# A minibinder against an Ahrensia glycosyl transferase

The target was a glycosyl transferase from Ahrensia, possibly a single domain of the enzyme.

Target sequence: MITVIVTVKQSDTQQLAQTLENLVSYAVEGFVQEVVVLHSGLDETTRYLAEEAGCNLVEDANDIQSVCANARGDWLLFMEAGATLASGWADIVNAHANADGGAASFRLSVSKARPLWQRFLAPQIFKQPLARGLLISKRQVRANSKKQKTPVELVRGLAVKRLRAKIIPA

Starting binder, 71 residues: MKMTEEELKEKIDEALKRFKEFKKEALKSTTFENEESKRRKAWVYRMKYGILFYRLEEEIEEFKKKNKKKK

Folding the sequences together gives this model.
């Protein structure tokens, strides 16, 4: 059972909708127990979507430990708005969690609709720390340190296994 | 394919009717379940509603923009 923690930018309305659409069936099945929206300010349309979709909005978080401790799921999946998880991801995540695995990330997958020239001209997209997502248990977050303030800092301090499951970046 | 303002309103009304039916079924289900199951089902209902409403508003705004260009 997982809590998805999505970083959402001010005008990421379509991006958030795309990620939520990808997650809906897993919320129906009870695998995804909640969605938390981390942000530092949302425009009216993006805030409205997050609120109407029942997301837990957290503004200007400076203590990622508190966000994780309040999460309903025993496992946390950090991702950026607009990212989607490829088919078969839930079984792989469930197996990893049942094996009491450590922190893990996904393999990047590039949509066929995204032309190759975009990859070459914007390589920073594939170097973003959370582009691959981060799967981590609440227990491991609690054990790692109170010094980490943001999800990006969590990734930088971790030994991270790469799952066979794929994520399509934003 | 051209859609009149009346046809768009009909699609919105139909979507709202289906949404109300879905809400009614979700609330009926939560009446006989524990509190955590009730919360999760209510949240799934809100998630579906929030996404649907956003997509419908998008379609309405695109329709309005196309009609402005004709003037």
């Amino acid at each position: 059972m997982i809590t998805v923690i999505v970083t959402v930018k001010q005008s990421d309305t379509q991006q958030l909708a795309q990620t939520l659409e990808n997650l809906v069936s897993y919320a129906v099945e009870g695998f995804v127990q909640e969605v938390v929206v981390l942000h530092s300010g949302l425009d009216e349309t993006t805030r409205y979507l997050a609120e109407e979709a029942g997301c837990n909005l957290v503004e200007d978080a400076n203590d990622i430990q508190s966000v994780c401790a309040n999460a309903r799921g025993d496992w946390l999946l950090f991702m950026e708005a607009g990212a989607t998880l490829a088919s078969g991801w839930a079984d792989i995540v469930n197996a990893h969690a049942n094996a009491d695995g450590g922190a893990a990330s996904f393999r990047l997958s590039v949509s066929k609709a995204r032309p190759l020239w975009q990859r070459f001209l914007a390589p920073q997209i594939f170097k973003q720390p959370l582009a691959r997502g981060l799967l981590i248990s609440k227990r491991q977050v609690r054990a790692n340190s109170k010094k980490q303030k943001t999800p990006v800092e969590l990734v930088r301090g971790l030994a991270v296994k790469r799952l066979r499951a794929k994520i399509i970046p934003a | 394919m051209k859609m009149t303002e009346e046809e768009l309103k009909e699609k919105i009304d139909e979507a709202l009717k289906r949404f109300k039916e879905f809400k009614k079924e979700a609330l009926k289900s939560t009446t006989f379940e524990n509190e955590e199951s009730k919360r999760r089902k209510a949240w799934v209902y809100r998630m579906k509603y929030g996404i649907l409403f956003y997509r419908l508003e998008e379609e309405i705004e695109e329709f309005k923009k196309k009609n402005k260009k004709k003037k």

The site centred on a helical stretch of the target from Thr13 to Val28, with a strand (Glu34, Val35) and the segment from Leu49 to Cys55 alongside. The binder lay across it with its second helix. All structures and binding outcomes were computational estimates, and none was measured. Each mutant was built on the template, meaning the best design up to that point.

## The hydrophobic centre and the Gln14 edge

The first mutant had phenylalanine in place of binder Met47, which had rested on target Leu20, Leu23 and Val24. This mutation yielded a tighter predicted binder. Phe47 kept those partners and also reached Ala27, Val35 and Ala53, so the ring probably filled the hydrophobic patch more completely. Binder Tyr54 and Glu58 gained hydrogen bonds to target Gln14, while Arg40 and Trp43 each lost one to the target backbone. This mutant became the template.

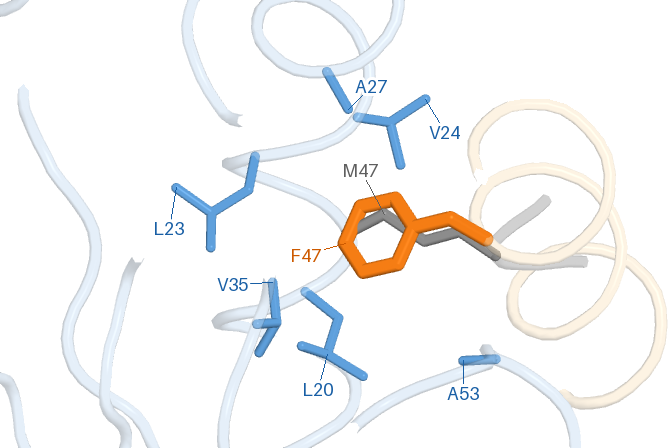
Phenylalanine (orange, new) in place of binder Met47 (gray, old), with target Leu20, Leu23, Val24, Ala27, Val35 and Ala53 in blue. Throughout, dashed lines are the polar contacts of just the one model drawn; a bond that most other predictions lack is treated as absent in the text.

Next came tyrosine in place of Phe47, on that hydrophobic patch, and lysine in place of Glu58, the partner of target Gln14. The complex was predicted to bind far less tightly than the template. No reliable pose emerged. A buried hydroxyl or the charge reversal could have been responsible, and the template was kept.

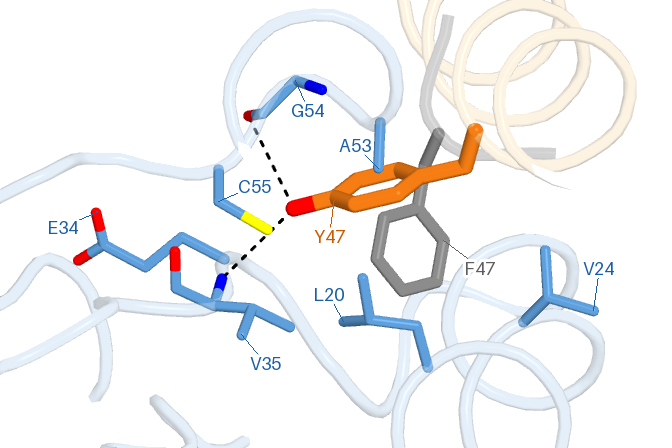
Tyrosine in place of binder Phe47, with target Leu20, Val24, Val35 and Ala53 among the residues shown.

When aspartate alone was modelled in place of Glu58, which hydrogen-bonded to target Gln14, the complex was destabilized. Its pose was also uncertain. With the charge preserved, the shorter side chain may simply have fallen short of Gln14. Glu58 stayed.

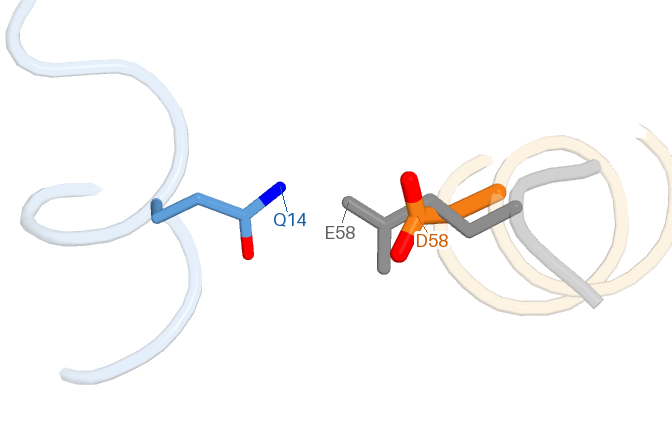
Aspartate in place of binder Glu58, beside target Gln14.

## Along the middle of the binding helix

Another mutant carried alanine in place of Val44, which lay against target Ala27 and Val28, and threonine in place of Gly50, which only grazed Glu52 and Ala53. Its predicted engagement with the target intensified greatly. Thr50 packed against both Glu52 and Ala53 and hydrogen-bonded to the Glu52 backbone, plausibly filling a gap left by glycine. Ala44 retained Ala27, and binder Tyr45 now met Val28. Binder Arg46 gained a bond to the Glu52 backbone, Ile51 reached Val24, and Arg39 left the like-charged target Arg72, although Arg55 lost its bond to Gln14. The credit could not be divided between the mutations, and both entered the template.

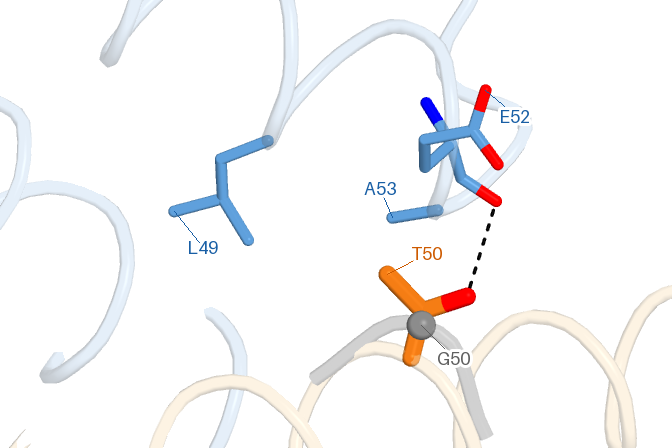
Threonine in place of binder Gly50, with target Leu49, Glu52 and Ala53.

Tyrosine in place of Arg46, which bonded to the backbone of target Glu51 and Glu52, was paired with asparagine in place of Phe47, on the hydrophobic patch. The mutant showed sharply reduced binding in the prediction. It could not be placed with confidence. A small amide would suit that nonpolar surface poorly, but Tyr46 may have contributed too. Neither mutation was kept.

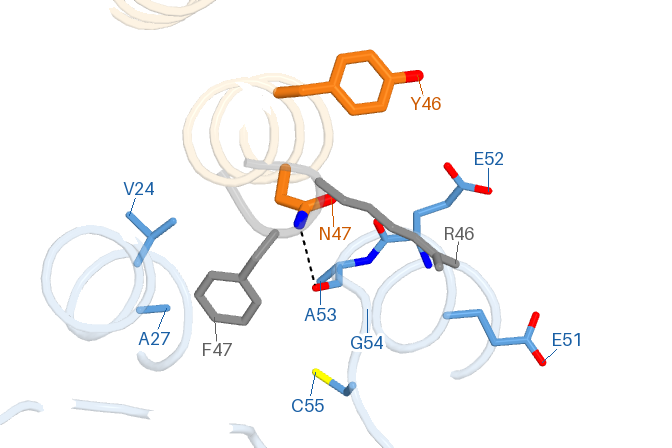
Tyrosine in place of binder Arg46 and asparagine in place of Phe47, near target Val24, Ala27 and Glu51 to Cys55.

Glutamate in place of Ala44, next to target Ala27, came with arginine in place of Ile51, which touched Leu20, Glu21 and Val24. Together they yielded a much looser predicted binder. The model gave no dependable pose. Each put a charge against largely nonpolar surface, a likely penalty for either, and the template stood.

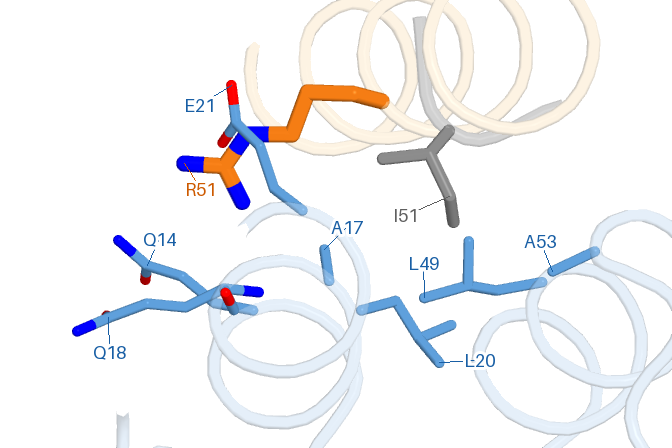
Arginine in place of binder Ile51, with target Ala17, Leu20, Glu21 and Leu49 among the residues shown.

The next mutant had lysine in place of Arg46, the donor to the target's Glu51 and Glu52 backbone, and glutamate in place of Lys71, a terminal residue with no steady contact. The complex was expected to bind about as tightly as the template. Lys46 only brushed those glutamates, and Glu71 stayed clear of the target. The arginine's hydrogen bonds therefore seemed dispensable, at least with a positive charge still nearby. The template was unchanged.

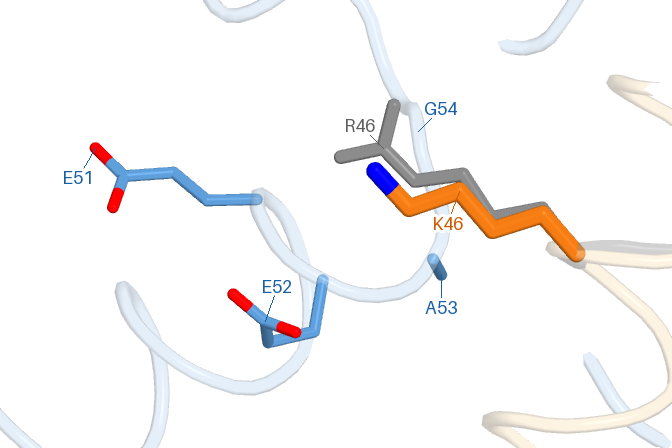
Lysine in place of binder Arg46, with target Glu51, Glu52, Ala53 and Gly54.

## Around target Glu21 and Val24

Alanine in place of Lys11, in the binder's first helix and without steady target contact, was combined with phenylalanine in place of Arg55, which formed a salt bridge with target Glu21. When the pair was modelled, the complex was stabilized. Phe55 lay against Ala17 and Glu21, and binder Met1 also settled on Glu21. Ala11 remained out of contact. Ring packing may have been worth more than an exposed salt bridge, though an indirect effect of Ala11 was not excluded. Both mutations were carried forward.

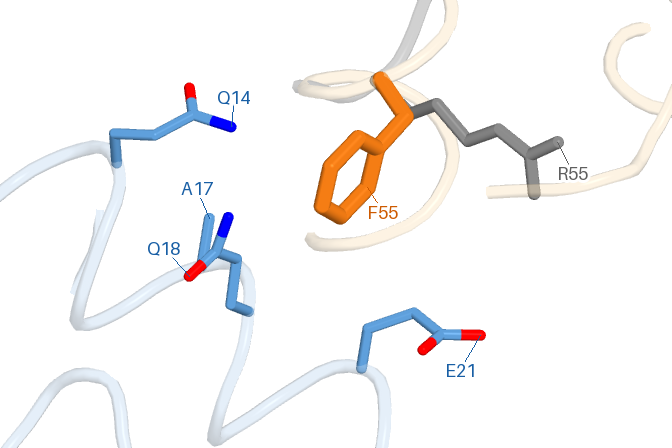
Phenylalanine in place of binder Arg55, with target Gln14, Ala17, Gln18 and Glu21.

Histidine was then put in place of binder Tyr49, which had no lasting contact with the target. Predicted engagement faded markedly. His49 made no steady contact either, yet binder Met1, Tyr45 and Glu58 lost theirs, and Arg39 returned to target Arg72. Direct contacts did not explain the result; Tyr49 may have supported the binder's own fold. It was retained.

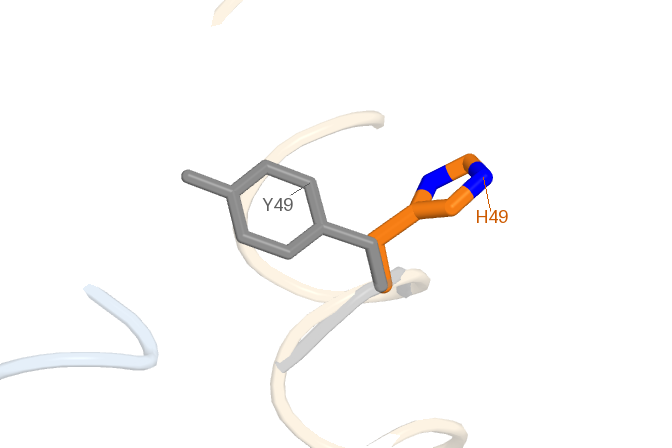
Histidine in place of binder Tyr49, with no target residue close enough to be drawn.

A mutant with methionine in place of Ile51, which sat against target Leu20, Glu21 and Val24, showed reduced predicted binding. Met51 kept Leu20 and Val24 and reached Ala17 and Leu49, but gave up Glu21. The binder's Met1 and Glu58 contacts also vanished. The compact, branched isoleucine perhaps fitted better than a longer, flexible chain, and it stayed.

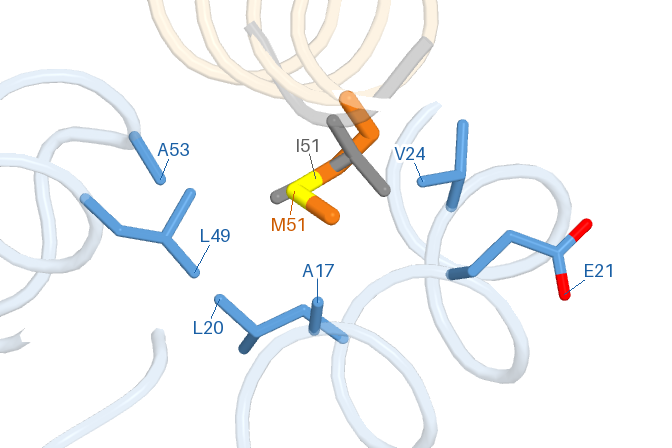
Methionine in place of binder Ile51, with target Ala17, Leu20, Glu21, Val24, Leu49 and Ala53.

Alanine in place of Lys48, which lay across target Val24 and Val28, yielded a far looser binder in the model. Ala48 scarcely reached either valine. Binder Arg18 gained a salt bridge to Glu21, but Met1 lost its contact and Arg39 again approached target Arg72. The lysine's long hydrocarbon stem had probably served as a cover for the valines, and Lys48 was kept.

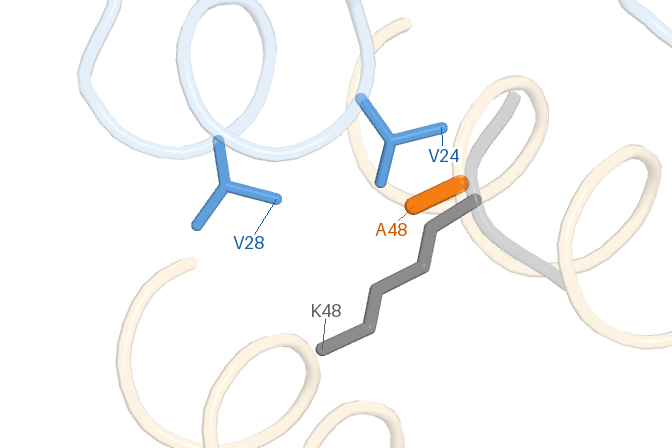
Alanine in place of binder Lys48, with target Val24 and Val28.

## The aromatic flanks

Tyrosine in place of Trp43 was tested with tryptophan in place of Tyr54. Binder Trp43 had spanned target Ala27, Gln33, Glu34, Val35 and Gly54, bonding to the Gly54 backbone. Binder Tyr54 had touched Thr13, Ala17 and Leu49 and bonded to Gln14. The complex was predicted to bind much less tightly. Tyr43 touched only Gly54, while Trp54 kept its packing and added Thr45, and both hydrogen bonds disappeared. Loss of the broad indole surface at position 43 was a plausible cause, but was not isolated. The template remained.

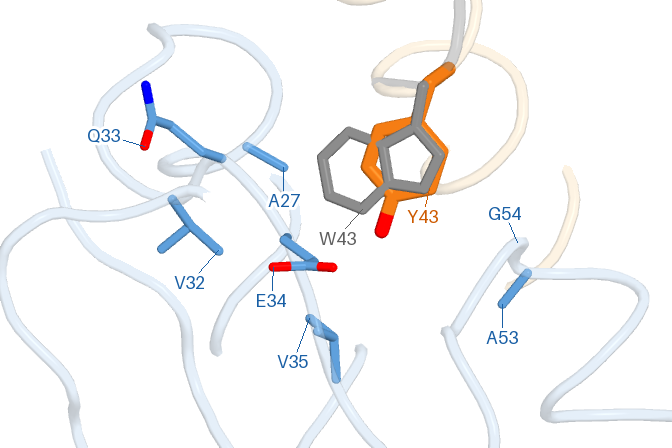
Tyrosine in place of binder Trp43, with target Ala27, Val32 to Val35, Ala53 and Gly54.

The same residues were replaced again, with threonine in place of Trp43, by the target's strand, and leucine in place of Tyr54, by Gln14. The modelled complex was strongly destabilized. No trustworthy pose was found. The smaller side chains presumably could not reproduce the rings' packing and hydrogen bonds, and neither was adopted.

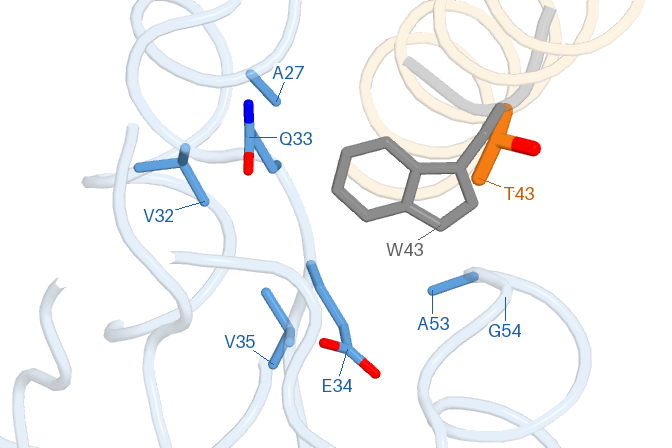
Threonine in place of binder Trp43, laid onto the earlier design's pose, with target Ala27, Val32 to Val35, Ala53 and Gly54.

## The rim at target Val28

With methionine in place of binder Tyr45, which leaned on target Val28, computed engagement fell steeply. Met45 still touched Val28, so that contact alone did not account for the result. Binder Met1 and Glu58 lost their partners and Arg39 moved near target Arg72, suggesting that the ring had helped set the binder's position. Tyr45 stayed.

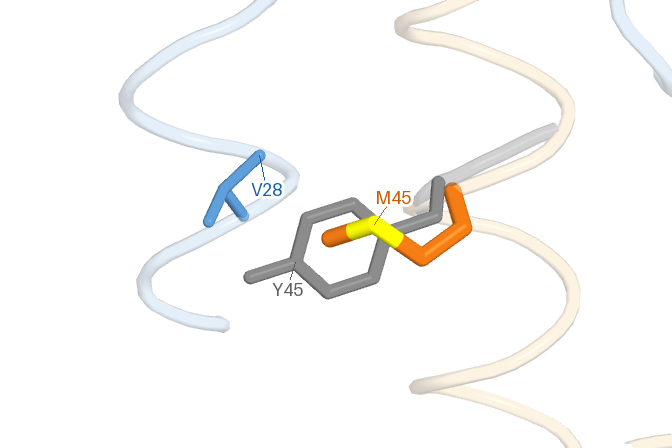
Methionine in place of binder Tyr45, beside target Val28.

A mutant with asparagine in place of the same Tyr45, the neighbour of target Val28, showed greatly reduced predicted binding. Asn45 made no steady contact, and binder Ala44 came away from Ala27. The Met1, Glu58 and Arg39 changes recurred, again consistent with a positioning role for the ring. The mutation was dropped.

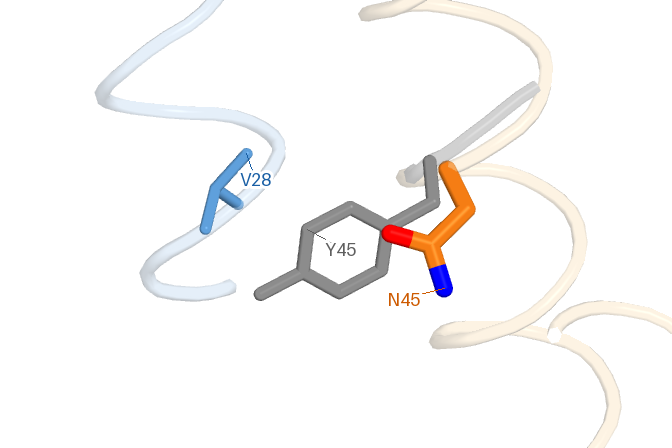
Asparagine in place of binder Tyr45, beside target Val28.

## What the target favoured

The best design carried Ala11, Ala44, Phe47, Thr50 and Phe55. It was predicted to bind far better than the starting binder, and its interface was modelled with confidence.

Final sequence: MKMTEEELKEAIDEALKRFKEFKKEALKSTTFENEESKRRKAWAYRFKYTILFYFLEEEIEEFKKKNKKKK

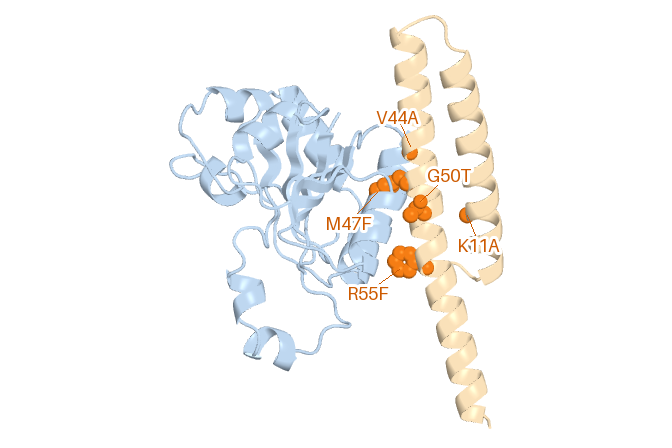
The whole final complex, with the target in pale blue, the binder in pale orange and the side chains that differ from the start as orange spheres.

The predictions favoured a helix with a nonpolar centre: phenylalanine at binder position 47 on the target's Leu20, Leu23 and Val24 patch, branched isoleucine at 51, and the long stem of lysine at 48 over Val24 and Val28. They also favoured Tyr45 at the rim, Tyr49 despite its lack of target contact, and a glutamate at 58 long enough to reach Gln14.

On the evidence of paired mutations only, the models preferred tryptophan at 43 against the strand, tyrosine at 54 near Gln14, small alanine at 44 with threonine at 50 against Glu52 and Ala53, and phenylalanine at 55 over Ala17 and Glu21. Position 46 appeared to accept arginine or lysine.

The predictions argued against polar or charged groups at 44, 47 and 51, although these too were tested only in pairs, and against trimming Lys48 or replacing the flanking aromatics. Binder Arg39 lying near target Arg72 recurred in weaker predicted complexes, and extra contacts by one side chain did not help when others were lost elsewhere.